Ranking substitutions in a minibinder against anthranilate synthase

The target is anthranilate synthase from Gallaecimonas: MIVLLDNLDSFTYNLVDDCRRLGEEVVVYRNTVSADTVLGKLAANPGAVLLLSPGPGNPGQAGNLLAVLKQALGRYPVLGICLGHQALVEVCGGSLKRSPLPRHGKAFRLAIAQHALFAGMGDAPMVGRYHSLVADQVPACLQVLAESEQQVMAVSHQSAPAIGLQFHPESLLTRDGHRLLTNALALLRGAR

The starting minibinder has 94 residues: GKKRYKVEFSDEKPRLKLIVVKIKPGEPVSVSSVDVTKDEFIKVFEEKQDLITKVEEDEDGFLAAFIYEDEDGNEILLVIRAENKNTRITVKEV

Predicted starting complex, target first:
Amino acid sequence: MIVLLDNLDSFTYNLVDDCRRLGEEVVVYRNTVSADTVLGKLAANPGAVLLLSPGPGNPGQAGNLLAVLKQALGRYPVLGICLGHQALVEVCGGSLKRSPLPRHGKAFRLAIAQHALFAGMGDAPMVGRYHSLVADQVPACLQVLAESEQQVMAVSHQSAPAIGLQFHPESLLTRDGHRLLTNALALLRGAR
Amino acid sequence: GKKRYKVEFSDEKPRLKLIVVKIKPGEPVSVSSVDVTKDEFIKVFEEKQDLITKVEEDEDGFLAAFIYEDEDGNEILLVIRAENKNTRITVKEV
Repeated sequence: MIVLLDNLDSFTYNLVDDCRRLGEEVVVYRNTVSADTVLGKLAANPGAVLLLSPGPGNPGQAGNLLAVLKQALGRYPVLGICLGHQALVEVCGGSLKRSPLPRHGKAFRLAIAQHALFAGMGDAPMVGRYHSLVADQVPACLQVLAESEQQVMAVSHQSAPAIGLQFHPESLLTRDGHRLLTNALALLRGAR
Repeated sequence: GKKRYKVEFSDEKPRLKLIVVKIKPGEPVSVSSVDVTKDEFIKVFEEKQDLITKVEEDEDGFLAAFIYEDEDGNEILLVIRAENKNTRITVKEV
């Protein structure tokens, strides 16, 4: 099961369709619902992953995103995409800045670490980028797994089941997006 | 002037989807996905092209998203998706 917190991105529902194609049941809540509602759904469904969608603005402007994430982190598996990744960085004590190279709807090669997240994707996977904010300071509890244009593109929490992706695995420009989602969900559920 | 776009397919039988998202306050989001014909896809795109909020295209597909309100005041997010290796959607300004 995927419990998706929708942060009002137009293409979030391609992500829902992609997850359903992987065989996942997906329940979607807008970021205006209470943290208790989201956490209650996670608690009732062992193995469920909290998926934090892309969205406009910054994490503080995204309804109950930070409240949900603060209570879920360390208790439930978390995958954060774009805005959700930025929320993960902030909740873990990091900071955000405006990208000096804002990108909207362009494909880029990733410089990746050797990590199971990228299994089967080759040395320099192509990803779609749709963001104007990027991590500035990444705290020591987050391992940096990928960069593009010297900007952090992927992180994994060192001790909790949490992964953040600055790019969009649901984008057509992210050619191996379904494999990436498969790898991420496996890692979050205990395959390390 | 107002830009008008023409949609053309290079494939005779593209895989075309309409993802309909209905958002009502206080309820879980309703998401449905239906296969559509070429004519249905073109009709939706041409009728709503002024409401496009996002477009994504590559050699393997095309996405467009539209946001509007229905007659009952519900927020509708509509996503059209073309999924074929040889599907090419040519958008031409008229």

Every structure and every change in binding described here is a computed prediction, not a measurement.

1. Q: Compare the binder's L77->F variant with the starting design, the first baseline: which is predicted to bind more tightly? A: Neither; they look equivalent. On strand 6, L77 rests against target S10 and Y13, while phenylalanine keeps only Y13. The larger ring seems to be tolerated without adding useful packing, and leucine stays.

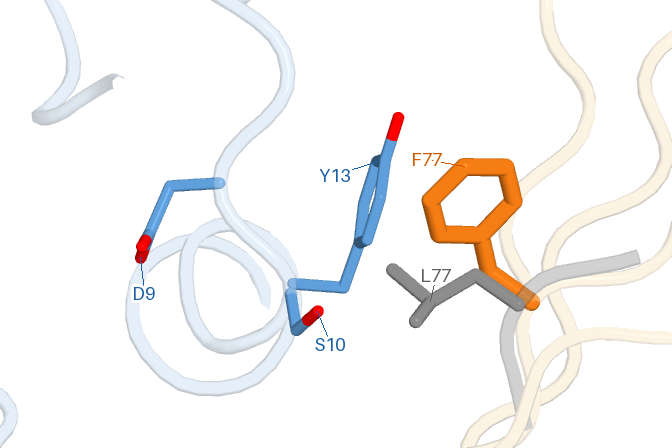
L77->F, with the old side chain in gray, the new one in orange, and target D9, S10 and Y13 in blue. Here and below, any dashes link polar atoms that lie close in one sampled model; some don't hold up in repeat predictions, and the text doesn't count them.

2. Q: Up, down, or flat: how does K17->R affect predicted binding? A: Up. On strand 2, either side chain forms a salt bridge with target D17 and lies near the like charge of target R21. Arginine also packs against R21, and since flat guanidinium groups can stack despite their charge, that contact may explain the gain. K17->R joins the baseline.

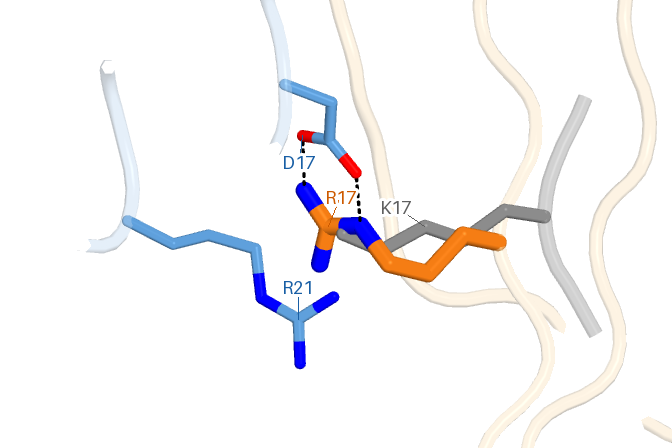
K17->R beside target D17 and R21.

3. Q: Is E56->T expected to make this a weaker binder? A: Not weaker, just equivalent. On strand 4, E56 touches target F11 and hydrogen-bonds to Y130, S171 and the backbone of L172. Threonine makes no lasting contact, but the binder shifts and its D60 takes over the bonds to S171 and L172, which may offset the loss. The baseline keeps E56.

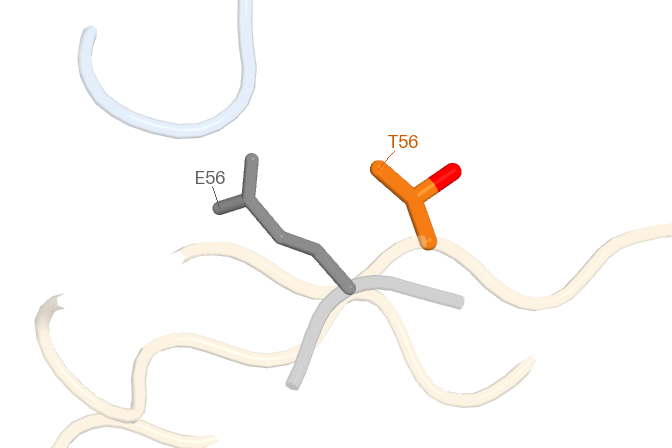
E56->T, with the old binder laid onto the new pose and no target residue near enough to draw.

4. Q: Which is predicted to bind more tightly, the baseline or the variant with V31->Y and E59->D? A: The baseline. On strand 3, V31 nestles against target Y13, V16 and R20, and tyrosine trades Y13 for target V28. Shortening the binder's loop residue E59 removes a faint contact with target R175. The ring may be too bulky for its site, but either substitution could be responsible, and neither is kept.

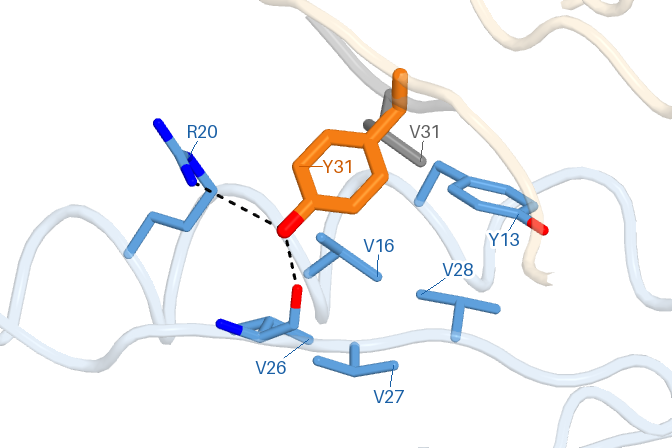
V31->Y among target Y13, V16, R20 and V28.

5. Q: Does D58->E send predicted binding up, down, or leave it flat? A: Down. In a binder loop, D58 lies against target L173 and forms a salt bridge with target R175. Glutamate retains only the L173 contact. Because the charge is unchanged, the extra length is the likely problem, and D58 stays.

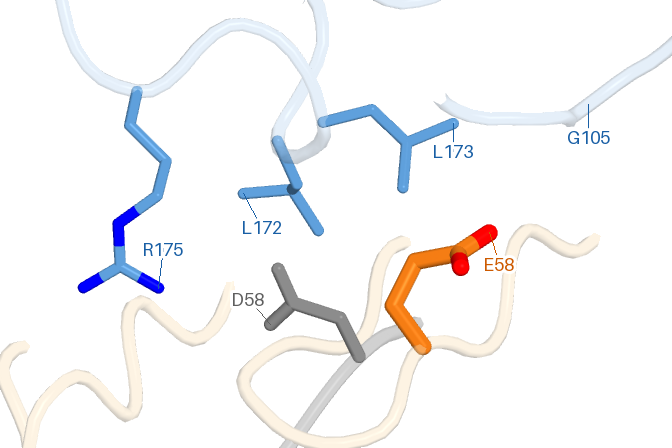
D58->E near target G105, L172, L173 and R175.

6. Q: Would P28->M with S32->D weaken predicted binding? A: Yes, it comes out weaker. The binder's loop residue P28 touches target Y29, and methionine reaches V27 as well. Position 32 on strand 3 only grazes target R20 either way, while binder D58 and D60 lose their salt bridges to target R175. Giving up proline's rigidity or adding a negative charge could be the cost, and both substitutions are dropped.

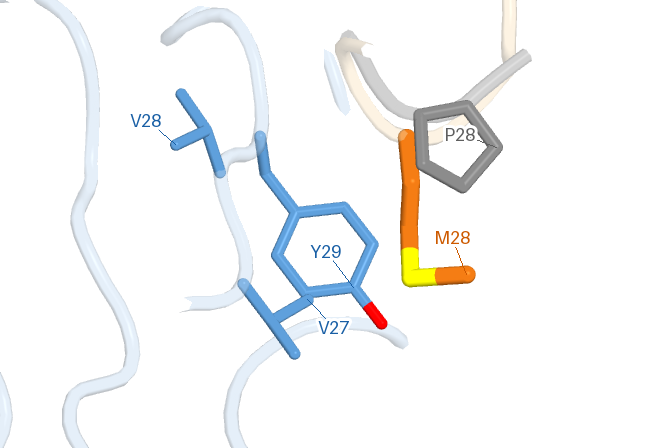
P28->M alongside target V27, V28 and Y29.

7. Q: Set the variant with I19->R and I67->A against the baseline: which is modelled as the tighter binder? A: The baseline, by a wide margin. I19 on strand 2 packs against target Y13 and D17, and I67 on strand 5 skims target S10. The variant cannot be placed reliably, so its contacts are unknown. A charge in a hydrophobic patch, or the space left by alanine, might disrupt the fit. Neither is kept.

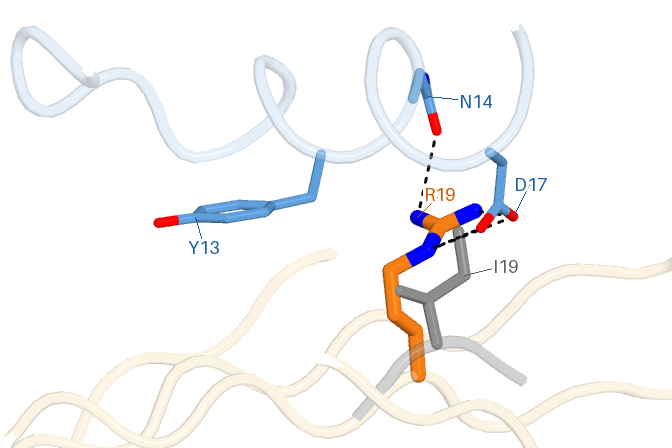
I19->R with target Y13, N14 and D17.

8. Q: Up, down, or flat: what do V21->Y and V79->H do to predicted binding? A: Down, sharply. V21 on strand 2 meets target Y13, and V79 on strand 6 lightly brushes target S10 and N14. No dependable binding arrangement emerges for the variant. Two larger, more polar rings may crowd the face that meets the target helix, and the baseline retains both valines.

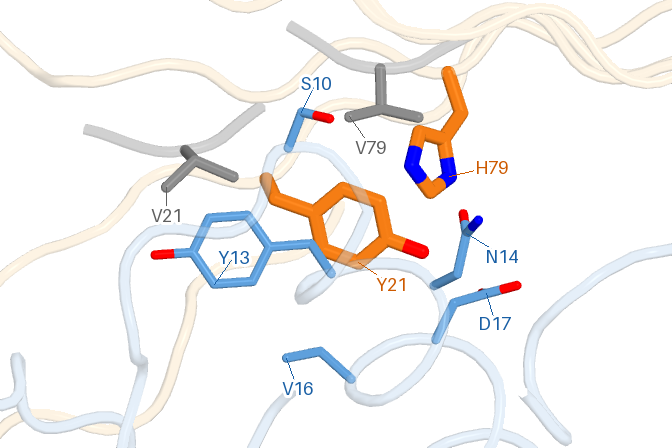
V21->Y and V79->H near target S10, Y13, N14, V16 and D17.

9. Q: Is the variant with K54->M and E83->W expected to be a weaker binder? A: Yes, weaker. On strand 4, methionine keeps the contact with target F11 and adds S10, but loses the salt bridge to target D9. At loop position 83, tryptophan replaces a salt bridge to target R21 with packing. Binder L63 and A65 also lose touch with F11. The new nonpolar contacts apparently fail to repay these losses, so the pair is discarded.

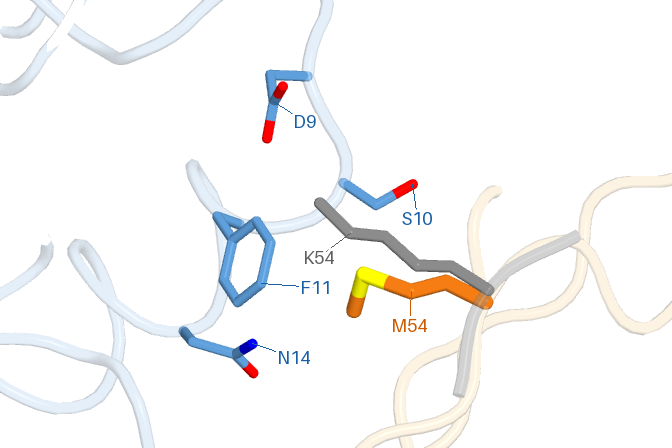
K54->M beside target D9, S10, F11 and N14.

10. Q: Compare the variant carrying E56->G and L63->F with the baseline: which has the stronger predicted binding? A: The baseline, by far. Glycine removes the side chain that bonds to target Y130, S171 and L172. Phenylalanine enlarges a strand 5 residue lying against target F11, N14 and L172. The variant's placement is too uncertain to show new contacts. Since threonine is tolerated at 56, crowding at 63 or a strand loosened by glycine seems likelier than the lost bonds alone. Both are dropped.

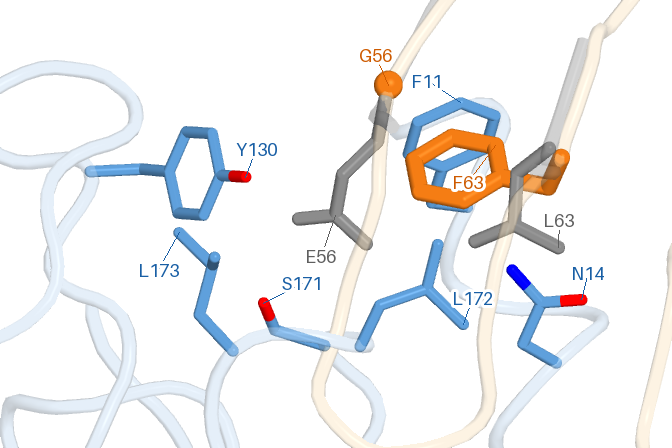
E56->G and L63->F laid onto the earlier design's pose, near target F11, N14, Y130, S171 and L172.

11. Q: Up, down, or flat: how does L63->S affect predicted binding? A: Up, by a lot. Serine gives up leucine's contact with target L172, but still touches F11 and now hydrogen-bonds to N14. Binder V79 also reaches F11, and binder R81 bonds to the backbone of target E170. A small hydroxyl group plausibly suits the N14 amide and lets neighbors settle closer. This variant becomes the baseline.

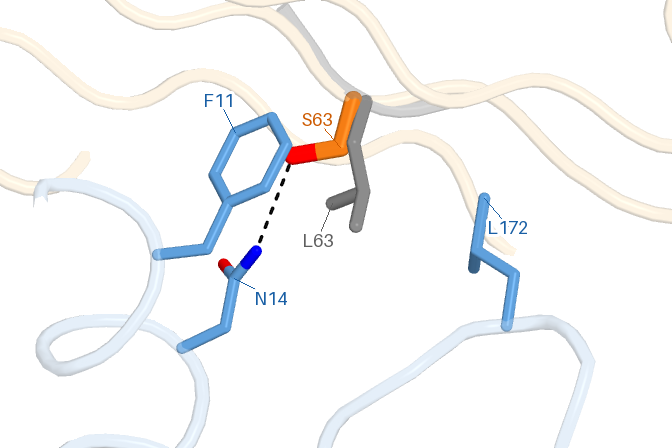
L63->S among target F11, N14 and L172.

12. Q: Do D58->S and K85->I together weaken predicted binding? A: No, they strengthen it. Binder position 58 moves its contact from target L173 to L172, while loop position 85 has no persistent target contact before or after. Binder R81 gains a salt bridge to target D17 and touches L172, though it loses E170 and binder D60 loses its bridge to R175. A small neutral residue may sit better beside the target's leucines, but the credit cannot be divided. Both carry forward.

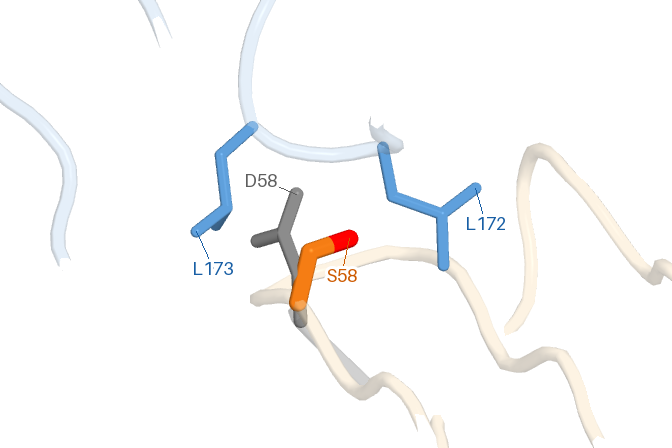
D58->S next to target L172 and L173.

13. Q: Between the R15->E variant and the baseline, which is predicted to hold the target more tightly? A: Neither; they are about level. The binder's loop residue R15 pairs with target D17 while lying against the like-charged R21. Glutamate pairs with R21 instead, and binder R81 loses its bridge to D17. The gains and losses seem to cancel, so R15 stays.

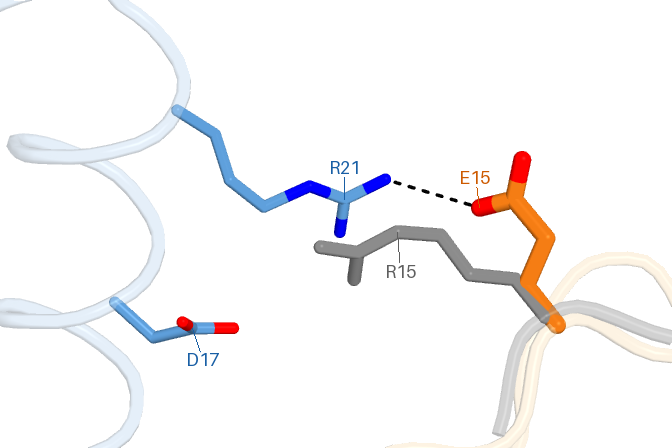
R15->E beside target D17 and R21.

14. Q: Is predicted binding up, down, or flat with D35->S and R81->E? A: Up. Position 35 on strand 3 makes no regular target contact in either form. On strand 6, E81 keeps a hydrogen bond to target N14, gives up salt bridges to D17 and D18, and removes a positive charge near R21. The binder shifts, bringing its R17 to target D18 and its I19 to N14. That rearrangement may account for the gain, and both substitutions enter the baseline.

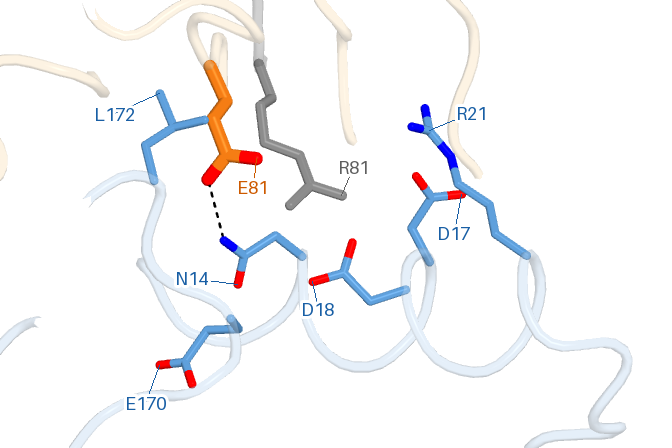
R81->E with target N14, D17, D18, R21, E170 and L172.

15. Q: Are V21->W and I23->P expected to give a weaker binder? A: Yes, much weaker. On strand 2, tryptophan extends beyond target Y13 to D6, T12, V16 and V28, and proline keeps isoleucine's contact with target R30. However, binder V31 loses Y13, I19 loses N14, and R17 loses D18. The large ring may displace its neighbors, or proline, which lacks a backbone NH, may distort the strand. Neither is kept.

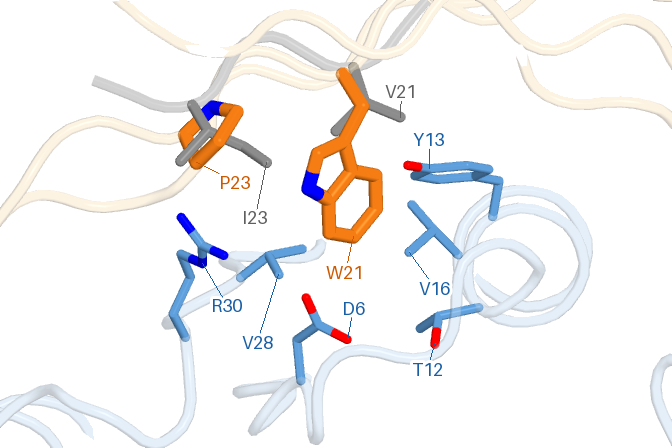
V21->W and I23->P among target D6, T12, Y13, V16, V28 and R30.

16. Q: Compare the variant carrying L77->I and E81->R with the baseline: which is predicted to bind more tightly? A: The variant. Where L77 rests on target S10, isoleucine only grazes S10 and R30. The restored R81 forms salt bridges with target D17 and D18 and bonds to the backbones of N14 and E170. That chemistry looks favorable, yet the opposite swap also wins when paired with D35->S, so neither result isolates position 81. Both substitutions carry forward.

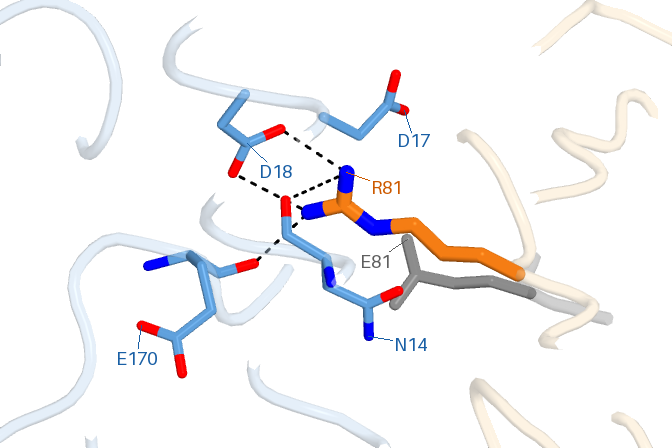
E81->R near target N14, D17, D18 and E170.

17. Q: Up, down, or flat: how do E59->S and A82->F affect predicted binding? A: Down. The binder's loop residue E59 touches and hydrogen-bonds to target H104, whereas serine only touches it. Position 82 on strand 6 has just a glancing contact with target L172 either way. Serine may be too short for the bond, though the added ring could also matter. The baseline stands.

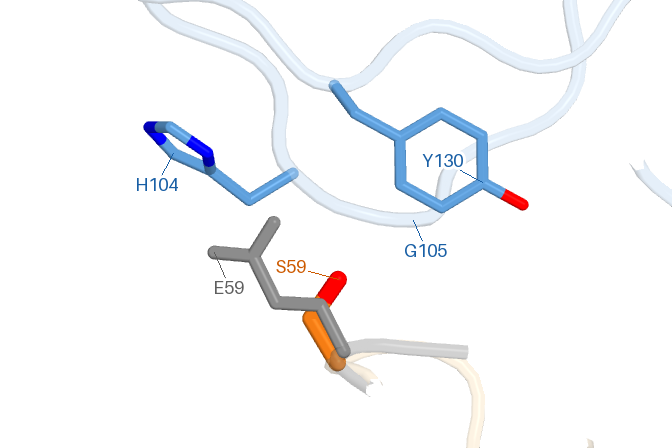
E59->S beside target H104, G105 and Y130.

The best design overall is variant 16, which is predicted to bind far better than the start and differs from it by K17->R, D35->S, D58->S, L63->S, L77->I and K85->I. Its sequence is: GKKRYKVEFSDEKPRLRLIVVKIKPGEPVSVSSVSVTKDEFIKVFEEKQDLITKVEESEDGFSAAFIYEDEDGNEIILVIRAENINTRITVKEV

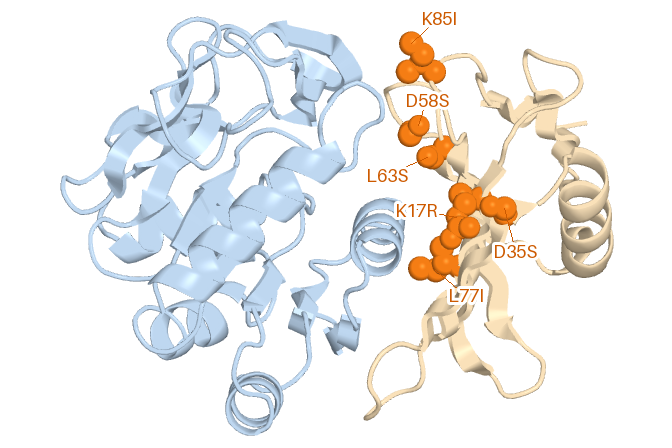
The final complex, with the target in pale blue, the binder in pale orange, and side chains that differ from the start as orange spheres.

The predictions favor a binder sheet that places compact hydrophobic residues, I19, V21 and V31, around target Y13, with the adjoining V29 pairing its backbone with target V28. They favor a small polar residue at binder position 63, where serine bonds to target N14 and joins binder A65 and V79 against F11. Arginine is preferred to lysine at binder position 17, facing target D17 and R21. Binder R81 and E83 add salt bridges along the same helix, although the best charge at 81 is unsettled. In the binder's loop, a short side chain at 58 and a glutamate at 59 that reaches target H104 appear suitable.

The predictions disfavor variants that put large rings at binder positions 21, 31, 63 or 79, a charge at 19, or glycine or proline in the contacting strands, and one that trades salt bridges for nonpolar contacts. All of these warnings come from paired substitutions, so they apply most firmly to the combinations tried.